The target is Transcription factor domain-containing protein from Aureobasidium pullulans.

Target sequence: MSAPKTWSDYQMSFSKVSLICPIDVERVKTRWLEAFAPDLERRPKVLSPGVTFFTLTTLRSWPRMLTQSGTGSPPFIHPSQLWNSDYPPPLARCVNMAHMWANQVSGGEDIVRETILREAQALFELDGSSSSNDMGRLATLQAYLLLCLMLLPSSPDEPMSMPQQVKINLQELTARSAKDGLLCPAEQSGSRPDHLSWILAEAKRRTLYAVYMFDDVVNTLNEMPCVLGDELGILPMTCSKMLWLGCSSQETWEEQYNANLAAGKHLRLEELWMHPGDEKTRKRRERWLAAVDEFGLMIYAVASITQLH

Starting binder sequence: NLLDQYKVVYKKSEKLADEFRELIKNAKNKKDKERYKKYLKKLQKRLKKLSKKIKELEEEEKK

A model of the two together, with the target as the first chain:
């Protein structure tokens, strides 16, 4: 099948994809509230200053990647989403905002901030008004998240001010994307999914993990408890670096995916919280850590701090 | 300590409740107004539980 020539053609190439949502979408939708209504049966999750600085700095680096040739894409945007050398319409507008944000002059920060907030509201309203398919909703969520990342302070010592409406809308878009599905049926049964279905599912899961880390940094900067992320526990961890970035053809991807299946079942997020003394679980985590990209390592640093019970 | 953490959360939750009251008052359409009312109700329910927990921890500290 030839490469899509328009954004509409690209979205339509995913029209037959059918995904499963194995998680409680209502918990995703209301996650932002958890910091204000903590689980009183658990000790609050707290990120260390080192993890906070690392995570904040890395999150802010992703919108900057949109302004720089040759640095790659944010880790939740699959290379195939960058069709014909350009970003699709929701992300293309985000590229323009990223340039303005990255090149802002001292004293112009308030104007840039207000422009970003206006653009975020426009994206939210667009998603609610059109009959977009699953890939189109994902692109809108990814663009919205990138705008949220531009609103983060440049250091942990700076004041954090993010309107509640922005956080509520981010969770709403995240829940809408999750409801469309997060998992290929083949992934659940331990077989190879079709390539397009996998691209969509993996990019969606990576986007949800990015939102989770964003929520924890925002809460930490506001001196509030972090979210636990246990509603994501049954989701596959991110794939190997090779599968995400190293496969330029369907045939190469199929070969690499089959090799990964021979190595065993995918690691789940909740397995990062299991007892380290279990040798089988330890080996599974070690294998995953050896193969992931920097995004996977970042998730590991934030998620492994979670204390369940 | 945990008591101090819960007191900070409680104070910020009260401020958030006030923000929701303003959002409800100024809502431009019924859909948003009902959304904010739903969230305020959830928050108020958790504030009651949090207040009870704070009282329990204060009593333990007196011992």

However plausible they look, all structures and binding effects described here are computed predictions, not measurements.

## Trial 1: positions 20 and 35

The binder's phenylalanine 20 changes to leucine, and arginine 35 to phenylalanine. Phe20 rests against target Trp32 and Ile168, while Arg35 hydrogen-bonds to target Asn169. After these mutations, predicted affinity is far lower, and the starting design stays. No reliable binding pose emerges, so contacts cannot explain the loss.

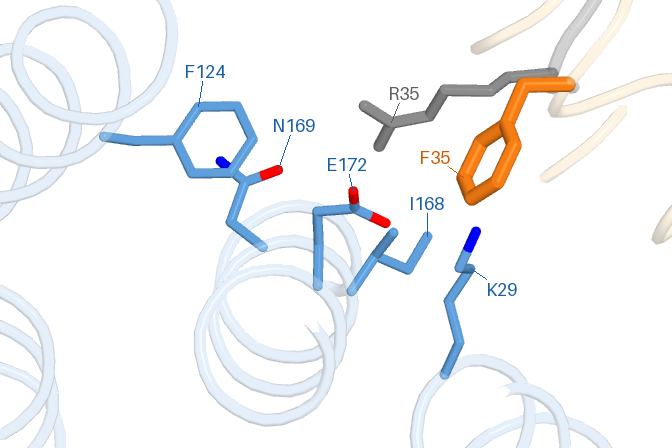
Arginine 35 to phenylalanine, with the old side chain gray, the new one orange, and target residues, including Ile168 and Asn169, blue. Each close-up shows one of several predicted models, with close polar atoms joined by dashes; the text goes by what most predictions agree on, which may be fewer bonds.

## Trial 2: positions 5 and 35

Glutamine 5, which grazes target Pro44, becomes methionine, and arginine 35, the partner of target Asn169, becomes tyrosine. This variant is predicted to bind worse than the best design so far and is dropped. Met5 lies against target Pro44 and Pro225, but Tyr35 only brushes Ile168. Losing the Asn169 hydrogen bond may outweigh the added packing.

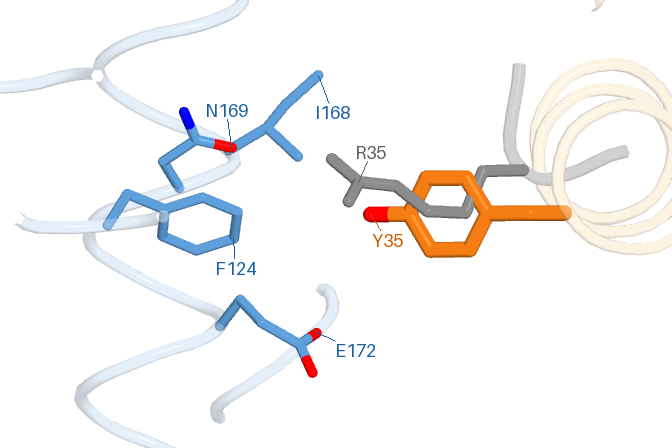
Arginine 35 to tyrosine, beside target Ile168 and Asn169.

## Trial 3: positions 19 and 42

Glutamate 19 changes to asparagine, and lysine 42 to methionine. The first skims target Gln164 and the second leans on Leu33. The prediction places the pair about level with the best design so far, which stays. Asn19 has no lasting contact, Met42 touches target Thr30 and Leu33, and binder Lys38 gains a salt bridge to target Glu26. Small gains and losses may cancel.

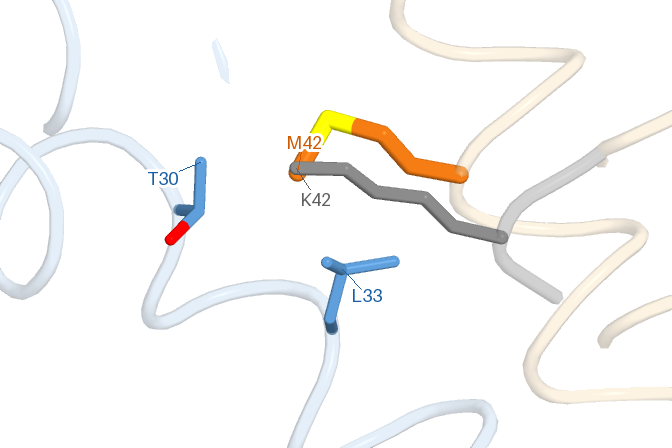
Lysine 42 to methionine, with target Thr30 and Leu33.

## Trial 4: positions 23 and 36

Leucine 23, barely reaching target Gln165, becomes alanine, and tyrosine 36, hydrogen-bonded to that same glutamine, becomes phenylalanine. The mutations leave the binder's modelled hold about as it was and are not kept. Ala23 makes no steady contact, while binder Phe36 packs against Gln165. The ring apparently suffices without its hydroxyl.

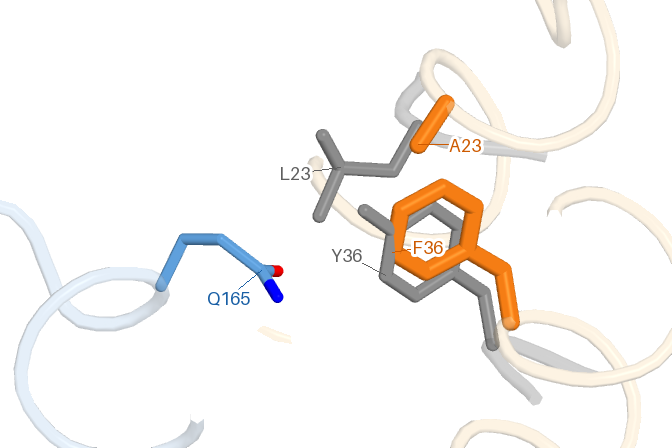
Tyrosine 36 to phenylalanine and leucine 23 to alanine, near target Gln165.

## Trial 5: positions 20 and 35

Phenylalanine 20, on target Trp32 and Ile168, changes to asparagine, and arginine 35, bonded to target Asn169, changes to lysine. The pair is expected to impair binding and is discarded. The pose is too uncertain to interpret, but preserving the positive charge at 35 evidently does not protect this combination.

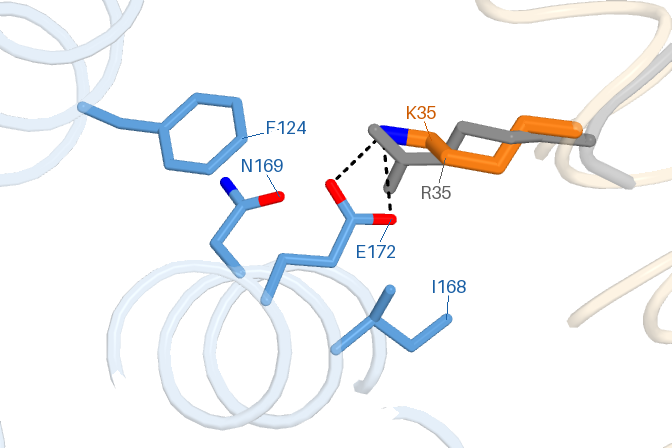
Arginine 35 to lysine, near target Ile168 and Asn169.

## Trial 6: positions 12 and 50

Lysine 12 becomes glycine, and leucine 50 becomes isoleucine. Lys12 hydrogen-bonds to the backbone of target Asn222 and lies on Met224, while Leu50 only grazes the target. After the change, computed affinity is about the same, so the starting design remains. Gly12 hardly touches Met224, but Ile50 meets target Phe36 and Pro38, and binder Arg35 reaches target Glu172. Either Lys12 contributes little or the new packing compensates.

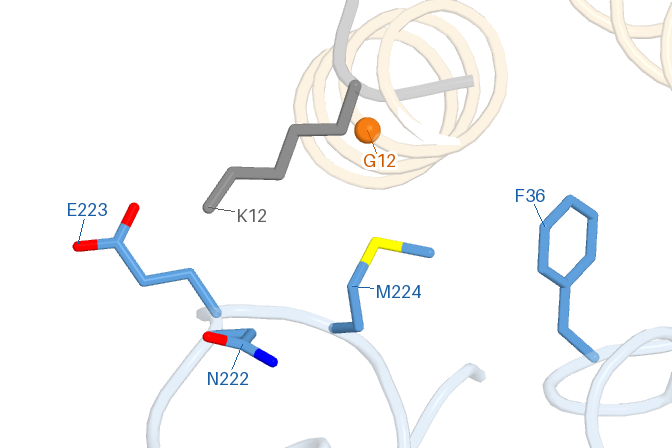
Lysine 12 to glycine, with target Asn222 and Met224.

## Trial 7: positions 8 and 16

Valine 8, which brushes target Glu223, changes to arginine, and leucine 16, against target Phe36 and Gln164, changes to valine. The variant is a far better predicted binder and becomes the best design so far.

Arg8 makes no steady contact, and Val16 keeps both of leucine's partners. The visible gain is at binder Glu19, which now packs against target Pro163 and Gln164 and hydrogen-bonds to the latter's backbone. The smaller valine may let the first helix settle closer, though neither mutation is tested alone.

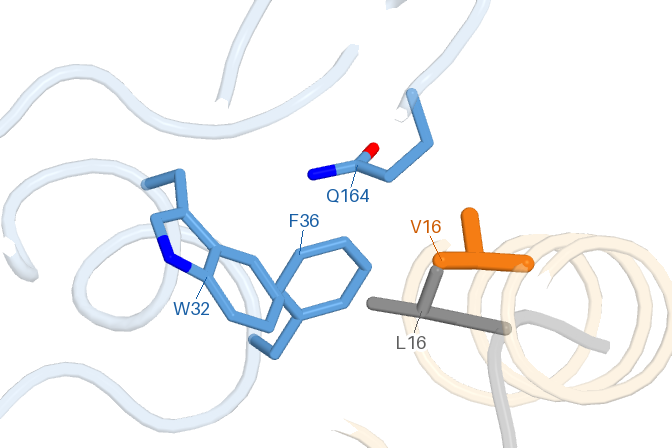
Leucine 16 to valine, among target Trp32, Phe36 and Gln164.

## Trial 8: positions 35 and 46

Arginine 35 becomes leucine, and arginine 46 becomes lysine. Arg35 now touches target Phe124 and Ile168 besides bonding to Asn169. Arg46 packs on target Leu33 and Ala37, bonds to the Leu33 backbone and forms a salt bridge with Glu34. Modelling puts the variant far below the best design so far, and it is dropped.

Lys46 keeps the packing and salt bridge but loses the backbone bond. Leu35, short and nonpolar, loses all steady contact, making it the likelier cause.

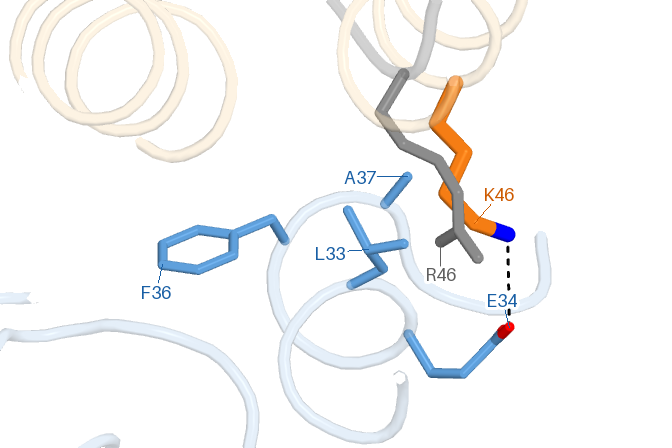
Arginine 46 to lysine, beside target Leu33, Glu34 and Ala37.

## Trial 9: positions 42 and 46

Lysine 42 changes to isoleucine, and arginine 46 to asparagine. Both touch target Leu33, and they form salt bridges with Glu26 and Glu34, respectively. The predicted grip is essentially unchanged, and the pair is not adopted. Ile42 stays on Leu33, Asn46 shifts to target Pro38, and both bridges vanish. They seem dispensable, although new packing by binder Gln5, Tyr6 and Tyr39 may compensate. This adds to the suspicion that position 35 drives the previous trial's loss.

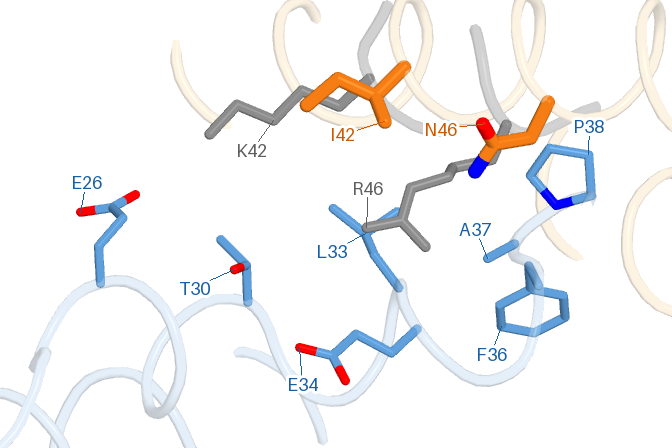
Arginine 46 to asparagine and lysine 42 to isoleucine, with target Glu26, Leu33, Glu34 and Pro38.

## Trial 10: positions 16 and 20

Valine 16, on target Phe36 and Gln164, returns to leucine, and phenylalanine 20, on target Trp32, Gln164 and Ile168, becomes arginine. The pair is predicted to impair binding severely and is rejected.

Leu16 adds a contact with Trp32, while Arg20 trades the ring's packing for a hydrogen bond to target Gln165. Binder Tyr39 gains a bond to target Glu172, but binder Glu19 loses its contacts. A charge probably suits this hydrophobic patch poorly, and leucine may undo the closer fit.

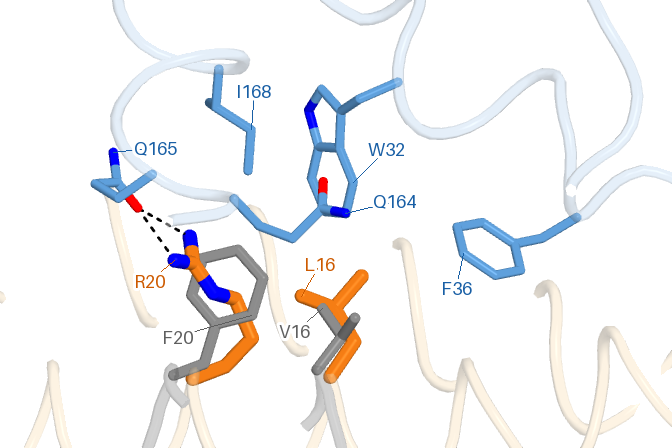
Valine 16 to leucine and phenylalanine 20 to arginine, with target Trp32, Phe36, Gln164, Gln165 and Ile168.

## Trial 11: positions 20 and 35

Phenylalanine 20 changes to histidine, and arginine 35 to leucine. Both original residues touch target Ile168, with Phe20 also covering Trp32 and Arg35 bonding to Asn169. Afterward, expected affinity is much lower, and the mutations are dropped. No trustworthy pose is found. Since Leu35 also appears in another large loss, histidine's share is unclear.

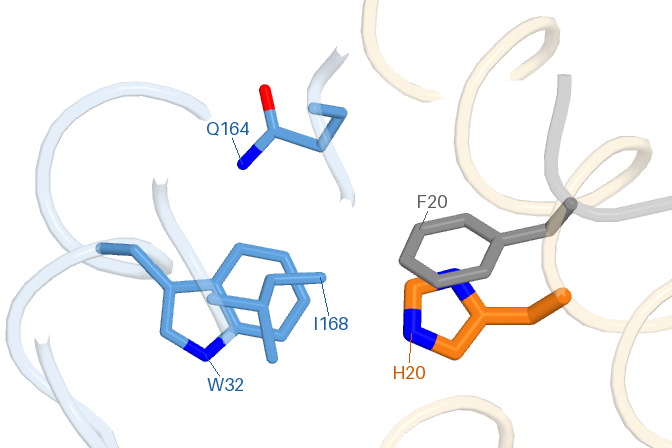
Phenylalanine 20 to histidine, near target Trp32, Gln164 and Ile168.

## Trial 12: positions 20 and 39

Phenylalanine 20 becomes tyrosine, and tyrosine 39 becomes tryptophan. Both sit against target Trp32 and Ile168. The variant is modelled as a far worse binder than the best design so far and is set aside. Both new rings keep their partners, and binder Glu19 slips off target Pro163, which hardly explains so large a drop. Two enlarged rings may crowd one patch.

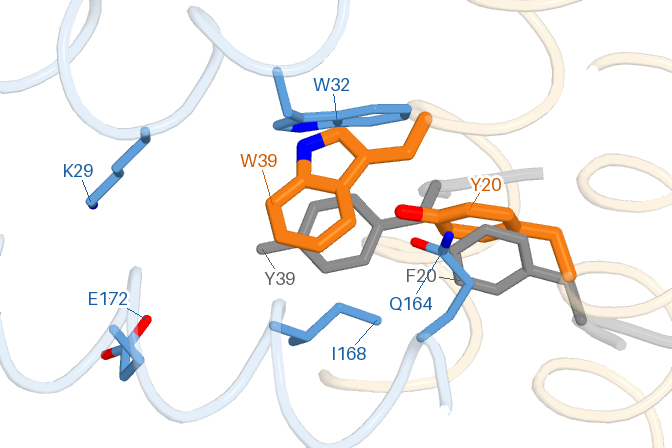
Tyrosine 39 to tryptophan and phenylalanine 20 to tyrosine, around target Trp32 and Ile168.

## Trial 13: positions 5 and 13

Glutamine 5, currently without steady contact, changes to leucine, and serine 13, against target Phe36, changes to alanine. The prediction ranks this variant above the best design so far, and both mutations carry forward.

Leu5 packs on target Pro44, and Ala13 stays on Phe36. Binder Arg35 gains a bond to the target's Ile168 backbone and binder Leu43 reaches target Trp32, while a few other packing contacts lapse. Nonpolar side chains plausibly suit the proline and phenylalanine rings, and alanine also favors a helix.

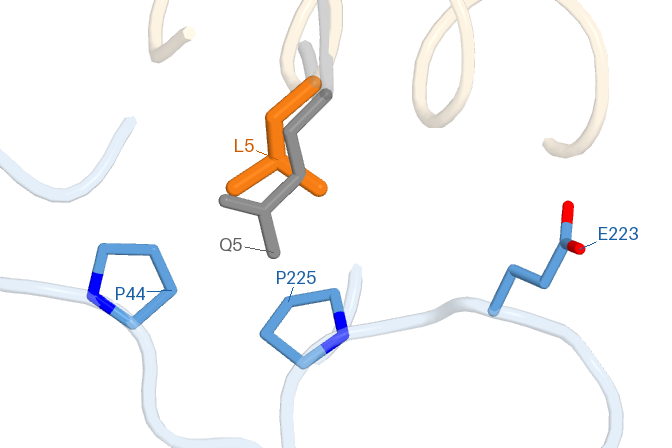
Glutamine 5 to leucine, beside target Pro44 and Pro225.

## Trial 14: positions 5 and 13

Leucine 5, on target Pro44, becomes valine, and alanine 13, on target Phe36, becomes methionine. The mutations loosen the predicted hold and are not retained. Val5 appears too short to reach Pro44. Met13 still touches Phe36, but its bulk may push the binder outward, since binder Tyr6 and Arg35 lose bonds to the target backbone and Leu43 leaves target Trp32.

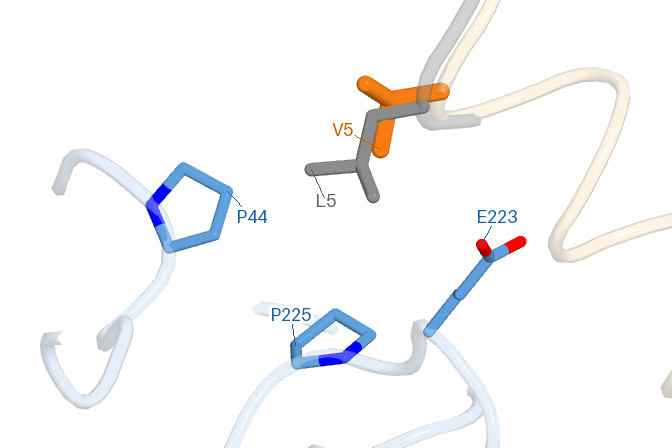
Leucine 5 to valine, near target Pro44 and Pro225.

## Trial 15: positions 23 and 49

Leucine 23, now resting on target Gln165, changes to tryptophan, and lysine 49, on target Pro38, changes to serine. The pair is expected to weaken binding and is dropped. Ser49 keeps its partner. Trp23 spreads onto target Gln164, apparently displacing binder Glu19 and Phe20 from it. Binder Lys38 also approaches the like-charged target Lys29.

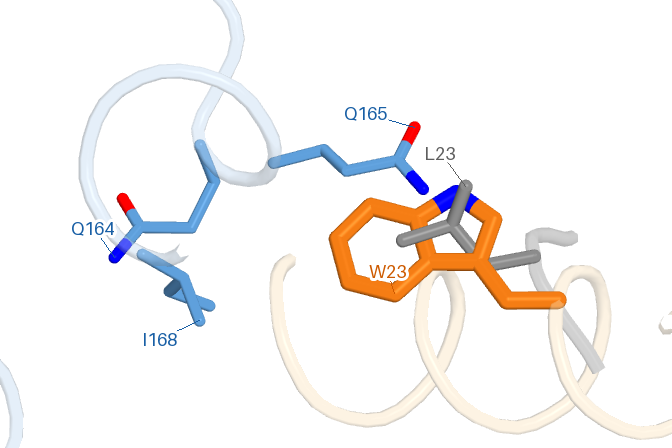
Leucine 23 to tryptophan, with target Gln164 and Gln165.

## The final design

The best design overall comes from trial 13, carrying Leu5, Arg8, Ala13 and Val16. It is predicted to bind far better than the start, with a confidently modelled interface in which Arg8 now hydrogen-bonds to the backbone of target Glu223.

Final binder sequence: NLLDLYKRVYKKAEKVADEFRELIKNAKNKKDKERYKKYLKKLQKRLKKLSKKIKELEEEEKK

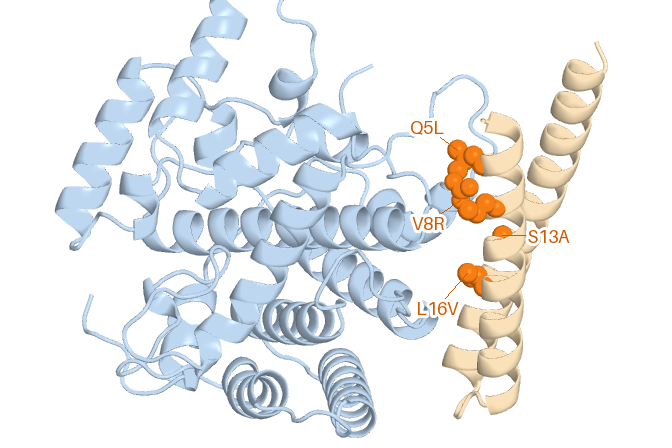
The whole final complex, with the target pale blue, the binder pale orange, and side chains that differ from the start as orange spheres.

## What the target wants

The predictions favor binder Phe20 and Tyr39 over target Trp32 and Ile168, with Arg35 bonding to Asn169. Every variant replacing one of these fares worse, although mutations always come in pairs, so individual contributions remain inferred.

Along the first helix, they favor leucine at 5 to reach target Pro44, small nonpolar residues at 13 and 16 near target Phe36 and Gln164, and arginine at 8 alongside Val16. Binder Glu19 should have room to bond to the target's Gln164 backbone. Binder Val9 and Leu43 supply further hydrophobic packing but are untested.

Binder Lys12, the Tyr36 hydroxyl and the salt bridges from 42 and 46 look negotiable. The changes to avoid are polar or charged residues at 20, replacement of Arg35, and extra bulk at 13, 16, 23 or the ring pair at 20 and 39.